Interviewer: The starting design is an 83-residue minibinder: SEELLREFRRAFLRRVAEVYEENRDWIAEYEPTITITYEDGRIEGKLFLTAKDPDKAGYDYLLFGVVDEQGEFRYRFVRRPRR

Its target is the bacterial [ribosomal protein bS18]-alanine N-acetyltransferase: MLIKPLTLSDIPALLAIETVANRYPWTDGVFKSCFGSQYFNFGLFDDDQLLGFYFGQFIAIESQLFNICVSAKVQGKGLGGKLLAHFITQSEQRNAAEAWLEVRASNQSAIHLYQKHGFIEAGCRPNYYSSATGKEDAIMMCLPLSFTN

Predicted complex (target, then binder):
């Protein structure tokens, strides 16, 4: 398995994974909008088959994880952790002081994954997400990066 | 310094006003949050635009401003997808 940069040609495979694995999937247009110089987007590949991905952004001193997703057929095998660890390393290489993300308050498995990698709850955006019953809060999580001994 | 922070605040708020004028066709559907901070010798400003109705928008917007190492004011206005 190899983690390597994504390109626009990967979008059909990204959509295939995203629409199955995510209840509120990104659209083609959203994926296309995330390919600029401030983005760092990576896929986990096995013999040219995309198994998972993340989309990250670095501006000034902060990195932001916008999306992280693993194919439904290979979930539960630690691949989300591999992708998240890679995002953290890429953030450190860019000298990010902090890494940030927003996550649905109901997404306990994702929150647990982030906590295992040192992210802490740092805030809340009330009614940030649409949900089946109306709106749902986002939990803001932060990983400080500047203070490794 | 206090003077640089004051100058940056004025310039950032001027840039916010420009963003509102440039995007007047849609920006009223967004709720602004403005922060300007001075932490650890770093000056930065953020305008975070969150859709009032999340069902009608798949994006937020961020105006990010910073004083760079040369003392120049740098701005970026970006779309932020929601996960």
């Amino acid at each position: 398995m190899l983690i390597k940069p994504l390109t626009l040609s990967d979008i059909p495979a990204l959509l295939a994974i995203e629409t199955v694995a995510n209840r509120y999937p990104w659209t083609d247009g959203v994926f296309k909008s995330c390919f600029g110089s401030q983005y760092f987007n990576f896929g986990l590949f096995d013999d040219d088959q995309l198994l998972g991905f993340y989309f990250g952004q670095f501006i000034a001193i902060e990195s932001q994880l916008f999306n992280i997703c693993v194919s439904a057929k290979v979930q539960g095998k630690g691949l989300g952790g591999k992708l998240l660890a890679h995002f953290i390393t890429q953030s450190e290489q860019r000298n990010a002081a902090e890494a940030w993300l927003e996550v649905r308050a109901s997404n306990q498995s994702a929150i647990h994954l982030y906590q295992k990698h040192g992210f802490i709850e740092a805030g809340c955006r009330p009614n940030y997400y649409s949900s089946a019953t109306g709106k749902e809060d986002a939990i803001m999580m932060c990983l400080p990066l500047s203070f490794t001994n | 310094s206090e003077e640089l922070l004051r100058e940056f605040r004025r310039a950032f708020l001027r840039r916010v006003a420009e963003v509102y004028e440039e995007n007047r066709d849609w920006i009223a559907e967004y709720e602004p949050t403005i922060t300007i901070t001075y932490e650890d010798g770093r000056i930065e400003g953020k305008l975070f635009l969150t859709a009032k109705d999340p069902d009608k928008a798949g994006y937020d917007y961020l105006l990010f401003g910073v004083v760079d190492e040369q003392g120049e004011f740098r701005y970026r206005f970006v779309r932020r997808p929601r996960r």

How does the binder sit?

Designer: Every complex here is a computed model, and every outcome a prediction rather than a measurement. The binder lays its sheet against the target. Strand 2 reaches target I61, E62, R125 and Y128, while strands 3 and 4 cover target I59. The binder's tail extends toward target W26, F66 and N67.

Interviewer: The first round is E44K. On strand 2, binder E44 lies near the similarly charged target E62. What happens?

Designer: The mutation is expected to enhance affinity, so it becomes the running best. K44 rests against target I61 and forms salt bridges with E62 and E98. Replacing repulsion with attraction probably explains the gain.

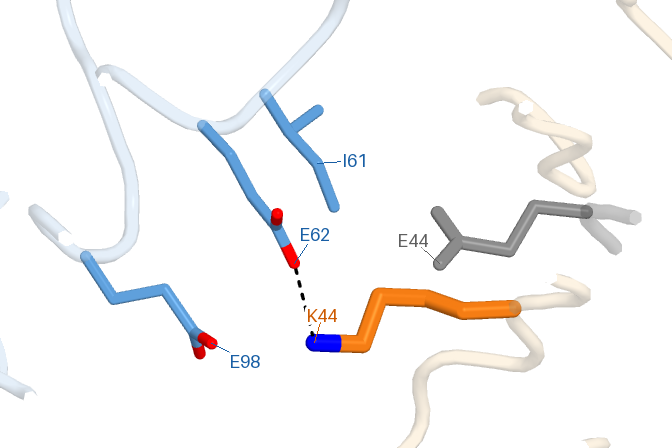
E44K beside target I61, E62 and E98, with the old side chain gray, the new one orange and target residues blue. Each close-up shows one of several predicted models, with close polar atoms joined by dashes; the discussion ignores those that don't recur across predictions.

Interviewer: Next come F48H and F64L. Binder F48, on strand 2, touches target R125 and Y128, while F64, on strand 3, covers target I59 through E62.

Designer: The pair is disfavored by the calculation and is dropped. The model cannot place this binder reliably, so contacts offer no explanation, and neither mutation can be singled out.

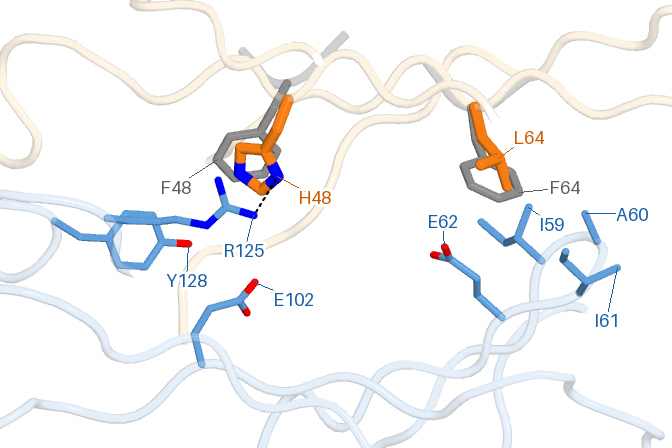
F48H and F64L with target I59 through E62, R125 and Y128.

Interviewer: What about G58D, at a binder loop glycine with no consistent target contact?

Designer: It is predicted to stabilize the complex and joins the running best. D58 meets target V30, and binder R83 picks up contact with target F66. The benefit may come from having a side chain there, rather than from its charge.

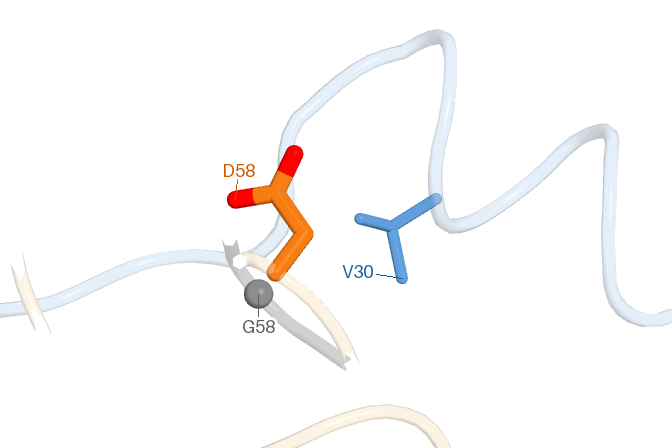
G58D beside target V30.

Interviewer: On strand 4, we have R79E with R80K. Binder R79 grazes target S33, Y39 and Q57. Binder R80 hydrogen-bonds to target Q64, lies against F66 and forms a salt bridge with E102, close to the positive R125.

Designer: Together they are expected to reduce affinity and are set aside. K80 keeps the arginine's favorable partners, and E79 remains peripheral. However, binder P81 loses target C34, and binder R82 loses its hydrogen bond to the target Y128 backbone. Either mutation might be disturbing the tail.

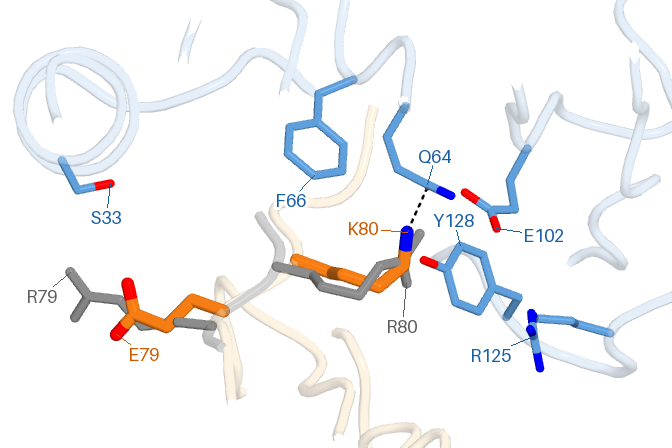
R79E and R80K with target S33, Q64, F66, E102 and R125.

Interviewer: And F64S alone? In the running best, that phenylalanine contacts target I59, A60 and E62.

Designer: It is predicted to destabilize the complex, so F64 stays. Serine only brushes target I59 and A60. A small polar side chain probably covers this largely nonpolar patch poorly.

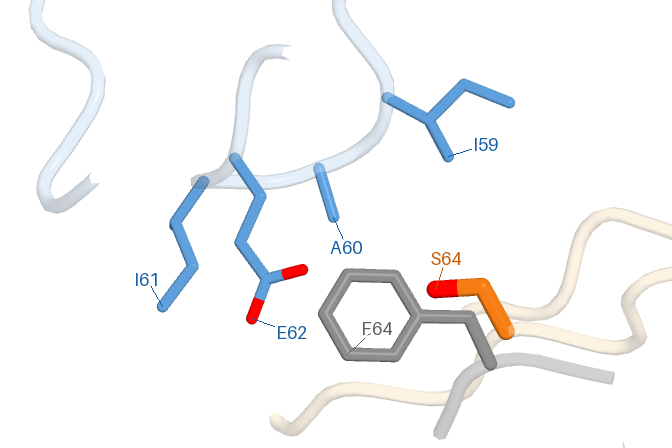
F64S beside target I59, A60, I61 and E62.

Interviewer: How does R76Y fare? This strand 4 arginine currently leans on target I59.

Designer: It is favored by the calculation and carried forward. Y76 covers target A60 as well as I59, plausibly because an aromatic ring suits these nonpolar residues better than a charged side chain. Elsewhere, binder R82 exchanges its hydrogen bond to target Y128 for contact with Y129.

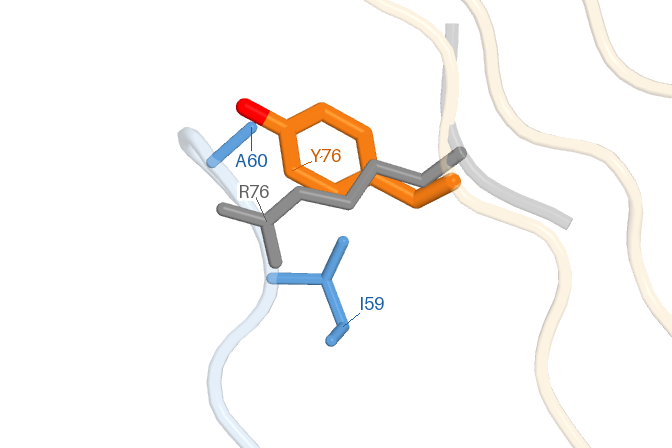
R76Y beside target I59 and A60.

Interviewer: This round pairs F64L with R83E. Binder F64 touches target I59 and E62. The binder's terminal R83 lies against target F66 and N67 and hydrogen-bonds to Y114.

Designer: Predicted affinity is about the same, and the running best stands. L64 retains target I59, while E83 finds a salt bridge with target R104 and contact with Y129. Leucine may be an adequate substitute, or the mutations may offset each other.

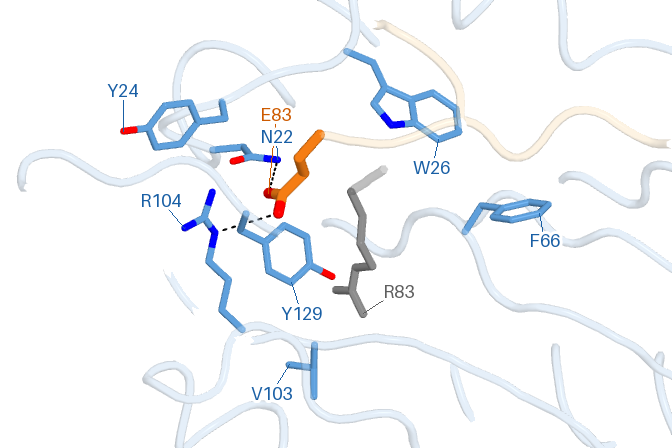
R83E with target W26, F66, R104 and Y129.

Interviewer: What does P81F do? The proline ends strand 4, resting on target W26 and F66.

Designer: It is expected to reduce affinity, so proline remains. Phenylalanine keeps those partners and adds target V30, C34 and Y39. But binder P54 loses target K135, and binder D55 and Y59 lose hydrogen bonds to target S130 and S33, respectively. The larger ring may gain local contact by shifting the rest of the binder.

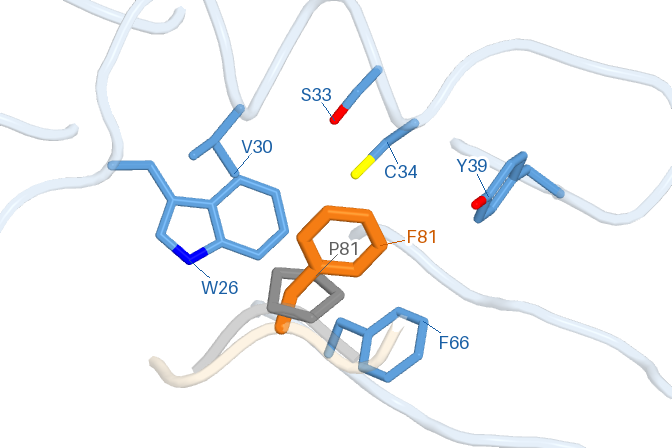
P81F among target W26, V30, C34, Y39 and F66.

Interviewer: Now take K44E with V78K. Binder K44 touches target I61 and pairs with E62 and E98, while V78, on strand 4, sits on target I59.

Designer: The combination is predicted to destabilize the complex greatly and is discarded. E44 gives up the salt bridges and again faces target E62 with a like charge. K78 still touches target I59, but brings a charge to a nonpolar contact. Both could contribute.

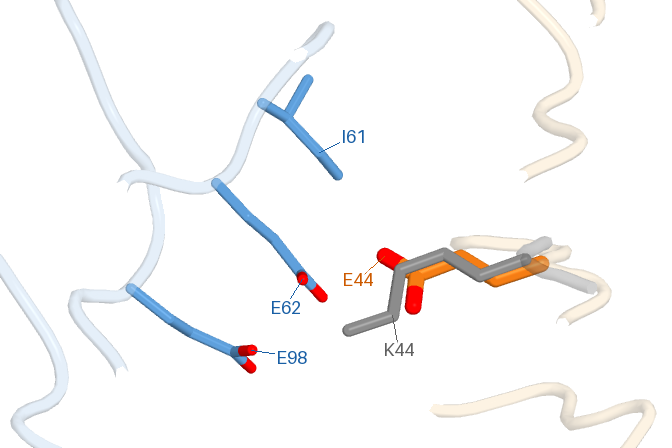
K44E beside target I61, E62 and E98.

Interviewer: What about F48H with R80S? Binder F48 rests on target R125, and binder R80 engages target Q64, F66 and E102.

Designer: This pair is strongly disfavored by the calculation, and neither is kept. H48 adds a hydrogen bond to target R125. S80 hydrogen-bonds to target Q57 and still touches F66, but no longer reaches Q64 or E102. Losing those polar partners is a plausible cost, though the histidine may share responsibility.

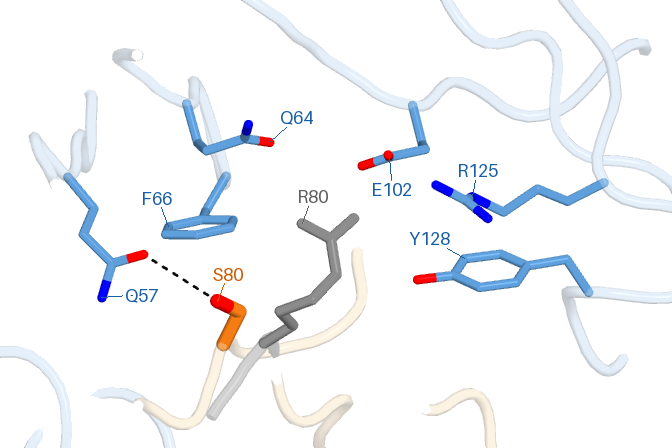
R80S with target Q57, Q64, F66 and E102.

Interviewer: Next are F64I and R82L. Binder F64 contacts target I59 and E62. In the tail, R82 lies against target Y128 and Y129, and its backbone hydrogen-bonds to target W26.

Designer: They are expected to reduce affinity sharply, so the running best holds. I64 loses target I59, and L82 loses target Y129 while retaining its other partners. Binder K44 also slips off target I61. Thinner packing in several places may add up, but the mutations' shares cannot be separated.

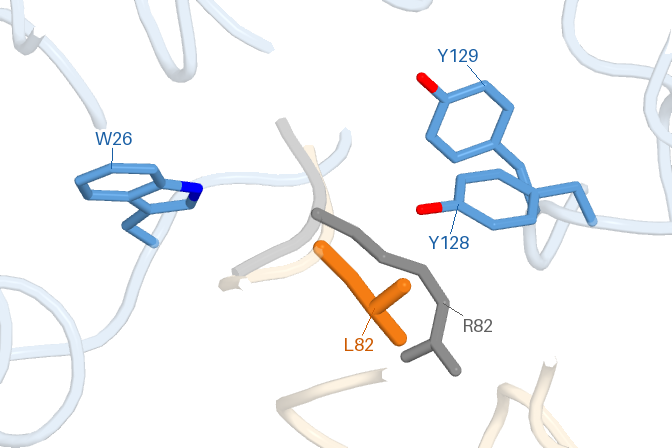
R82L beside target W26, Y128 and Y129.

Interviewer: And R83H, replacing the arginine that contacts target F66, N67 and Y114?

Designer: The calculation shows no clear preference, and R83 stays. Histidine hydrogen-bonds to target E18, N22 and N67, touches W26, and bonds to Y129 through its own backbone. The binder's terminus seems able to trade one set of partners for another.

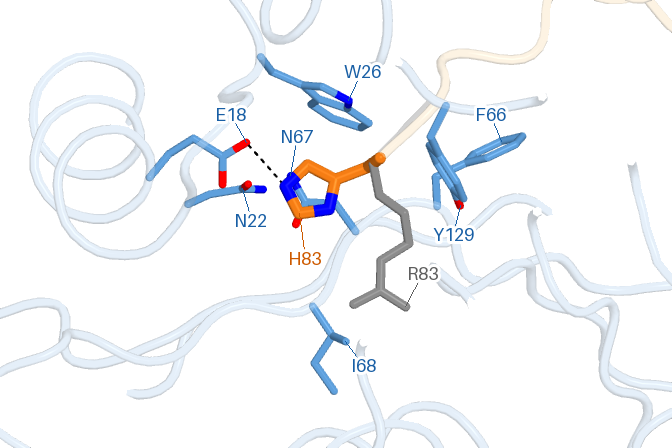
R83H among target E18, N22, W26, N67 and Y129.

Interviewer: On strand 3, D60S comes with V66A. Binder D60 touches and hydrogen-bonds to target Y128, and binder V66 meets target A60.

Designer: The pair is predicted to destabilize the complex and is left behind. S60 preserves the interactions with target Y128, whereas A66 has no lasting contact. Lost nonpolar packing is a reasonable suspect, although serine might also make a poorer hydrogen bond than aspartate.

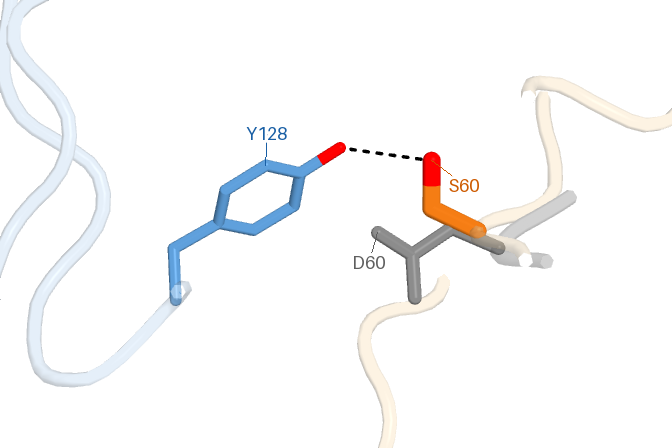
D60S beside target Y128.

Interviewer: D58K reverses the charge of the loop residue touching target V30. What follows?

Designer: Expected affinity is essentially unchanged, so D58 is retained. Lysine also rests on target V30. That opposite charges fare alike suggests that this contact, or a loop less flexible than with glycine, is what counts.

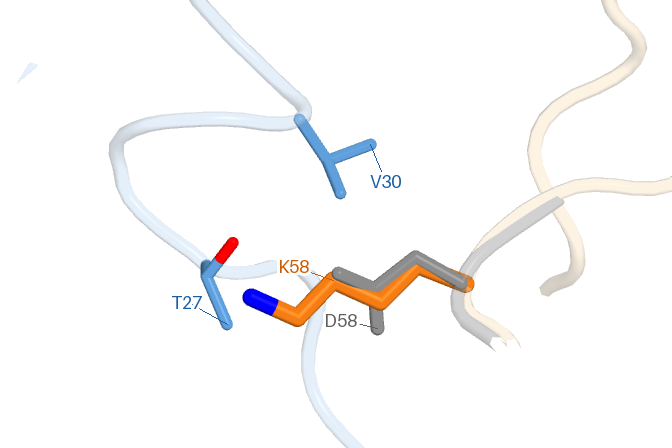
D58K beside target T27 and V30.

Interviewer: How about Y20L with R79Q? Binder Y20, in helix 1, has no regular target partner, and binder R79 skims target S33, Y39, Q57 and F66.

Designer: The pair is favored by the calculation, and both enter the running best. L20 still has no regular partner, and Q79 skims the same residues. Binder P54 gains target Y129, while binder E39 approaches the similarly charged target E98. These contacts do not clearly explain the gain.

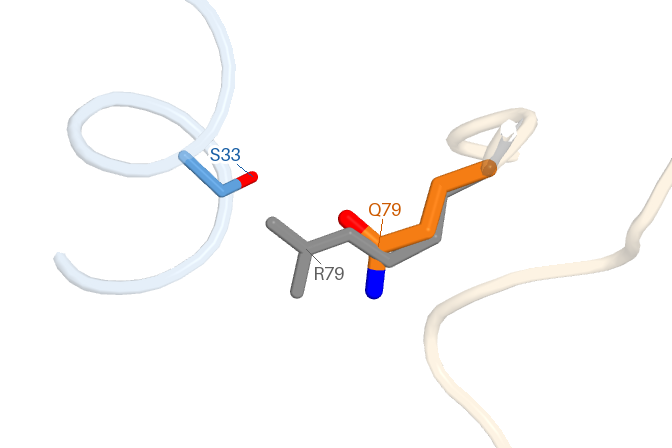
R79Q beside target S33.

Interviewer: Then comes K44Y, replacing the lysine that lies on target I61 and forms salt bridges with E62 and E98.

Designer: It is expected to reduce affinity, so lysine stays. Tyrosine keeps target I61 but loses the salt bridges. Since lysine outranks both glutamate and tyrosine here, positive charge itself appears useful, beyond simply removing repulsion.

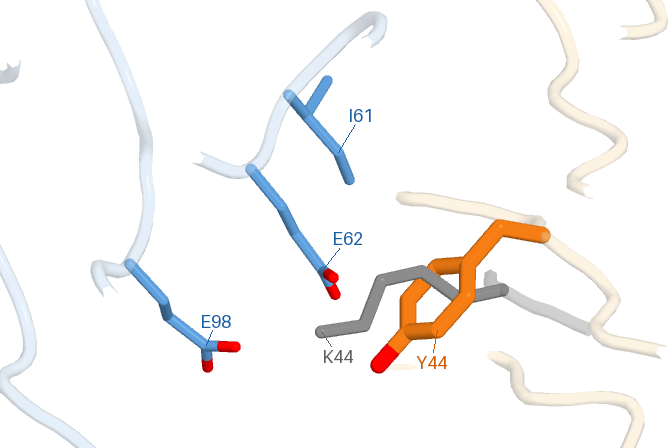
K44Y beside target I61, E62 and E98.

Interviewer: What happens with D55G, where the binder's loop aspartate hydrogen-bonds to target S130?

Designer: The predicted stability of the complex is much the same, and D55 remains. Glycine bonds to target S130 through its own backbone, which may make the side chain dispensable.

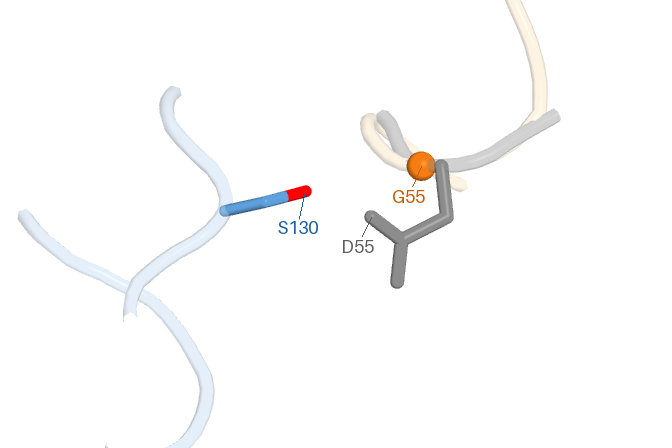
D55G beside target S130.

Interviewer: And R42I with R80H? Binder R42, on strand 2, touches target A97. Binder R80 engages target Q64, F66 and E102, near R125.

Designer: The calculation rates this about level with the running best, which stands. I42 only grazes target I61 and A97. H80 lies against target Q64 and F66 and hydrogen-bonds to E102, without the like charge near R125. Histidine may preserve enough of arginine's role, though the paired mutation leaves that uncertain.

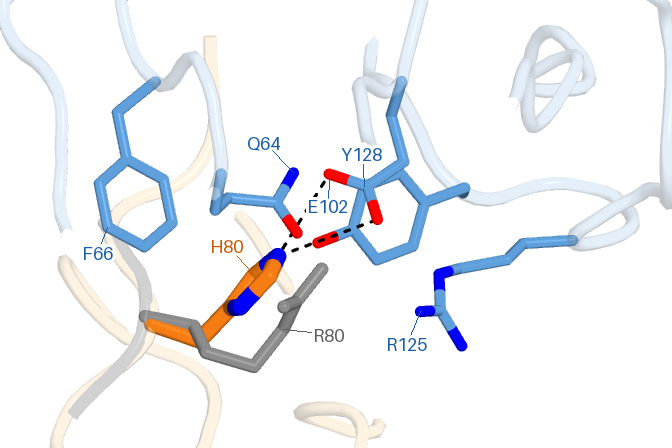
R80H with target Q64, F66, E102 and R125.

Interviewer: Which design is best overall?

Designer: The one carrying Y20L, E44K, G58D, R76Y and R79Q. Its modelled interface is confident, and the calculation favors it far above the start.

Its sequence is: SEELLREFRRAFLRRVAEVLEENRDWIAEYEPTITITYEDGRIKGKLFLTAKDPDKADYDYLLFGVVDEQGEFRYYFVQRPRR

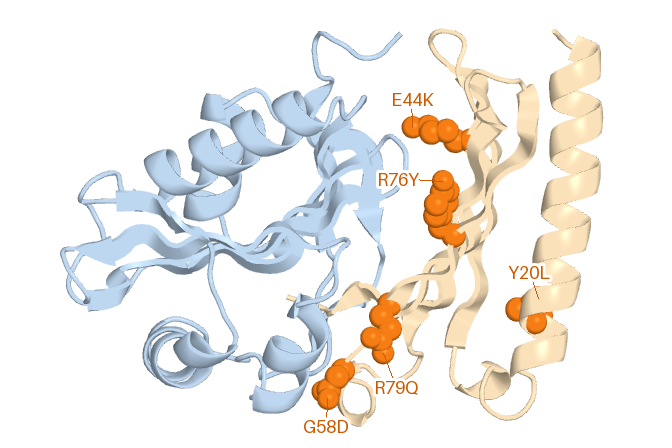
The whole final complex, with the target pale blue, the binder pale orange and side chains that differ from the start as orange spheres.

Interviewer: So what does this target want from a binder?

Designer: The predictions favor a positive side chain at binder position 44, facing target E62 and E98. Over target I59 to I61, they favor substantial hydrophobic cover: tyrosine at binder 76, phenylalanine or perhaps leucine at 64, and probably valines at 66 and 78. Binder 58 benefits from a side chain against target V30, with either charge tolerated.

Toward the tail, they favor proline over phenylalanine at binder 81, against target W26 and F66. Paired mutations suggest, less firmly, keeping binder F48 on target R125, binder R82 along target Y128 and Y129, and arginine or possibly histidine at binder 80 to reach target Q64 and E102. Binder 55 and 83 appear more permissive.

The predictions argue against an acidic residue facing target E62, a small polar one over target I59, and bulk that adds local contacts at the expense of hydrogen bonds elsewhere.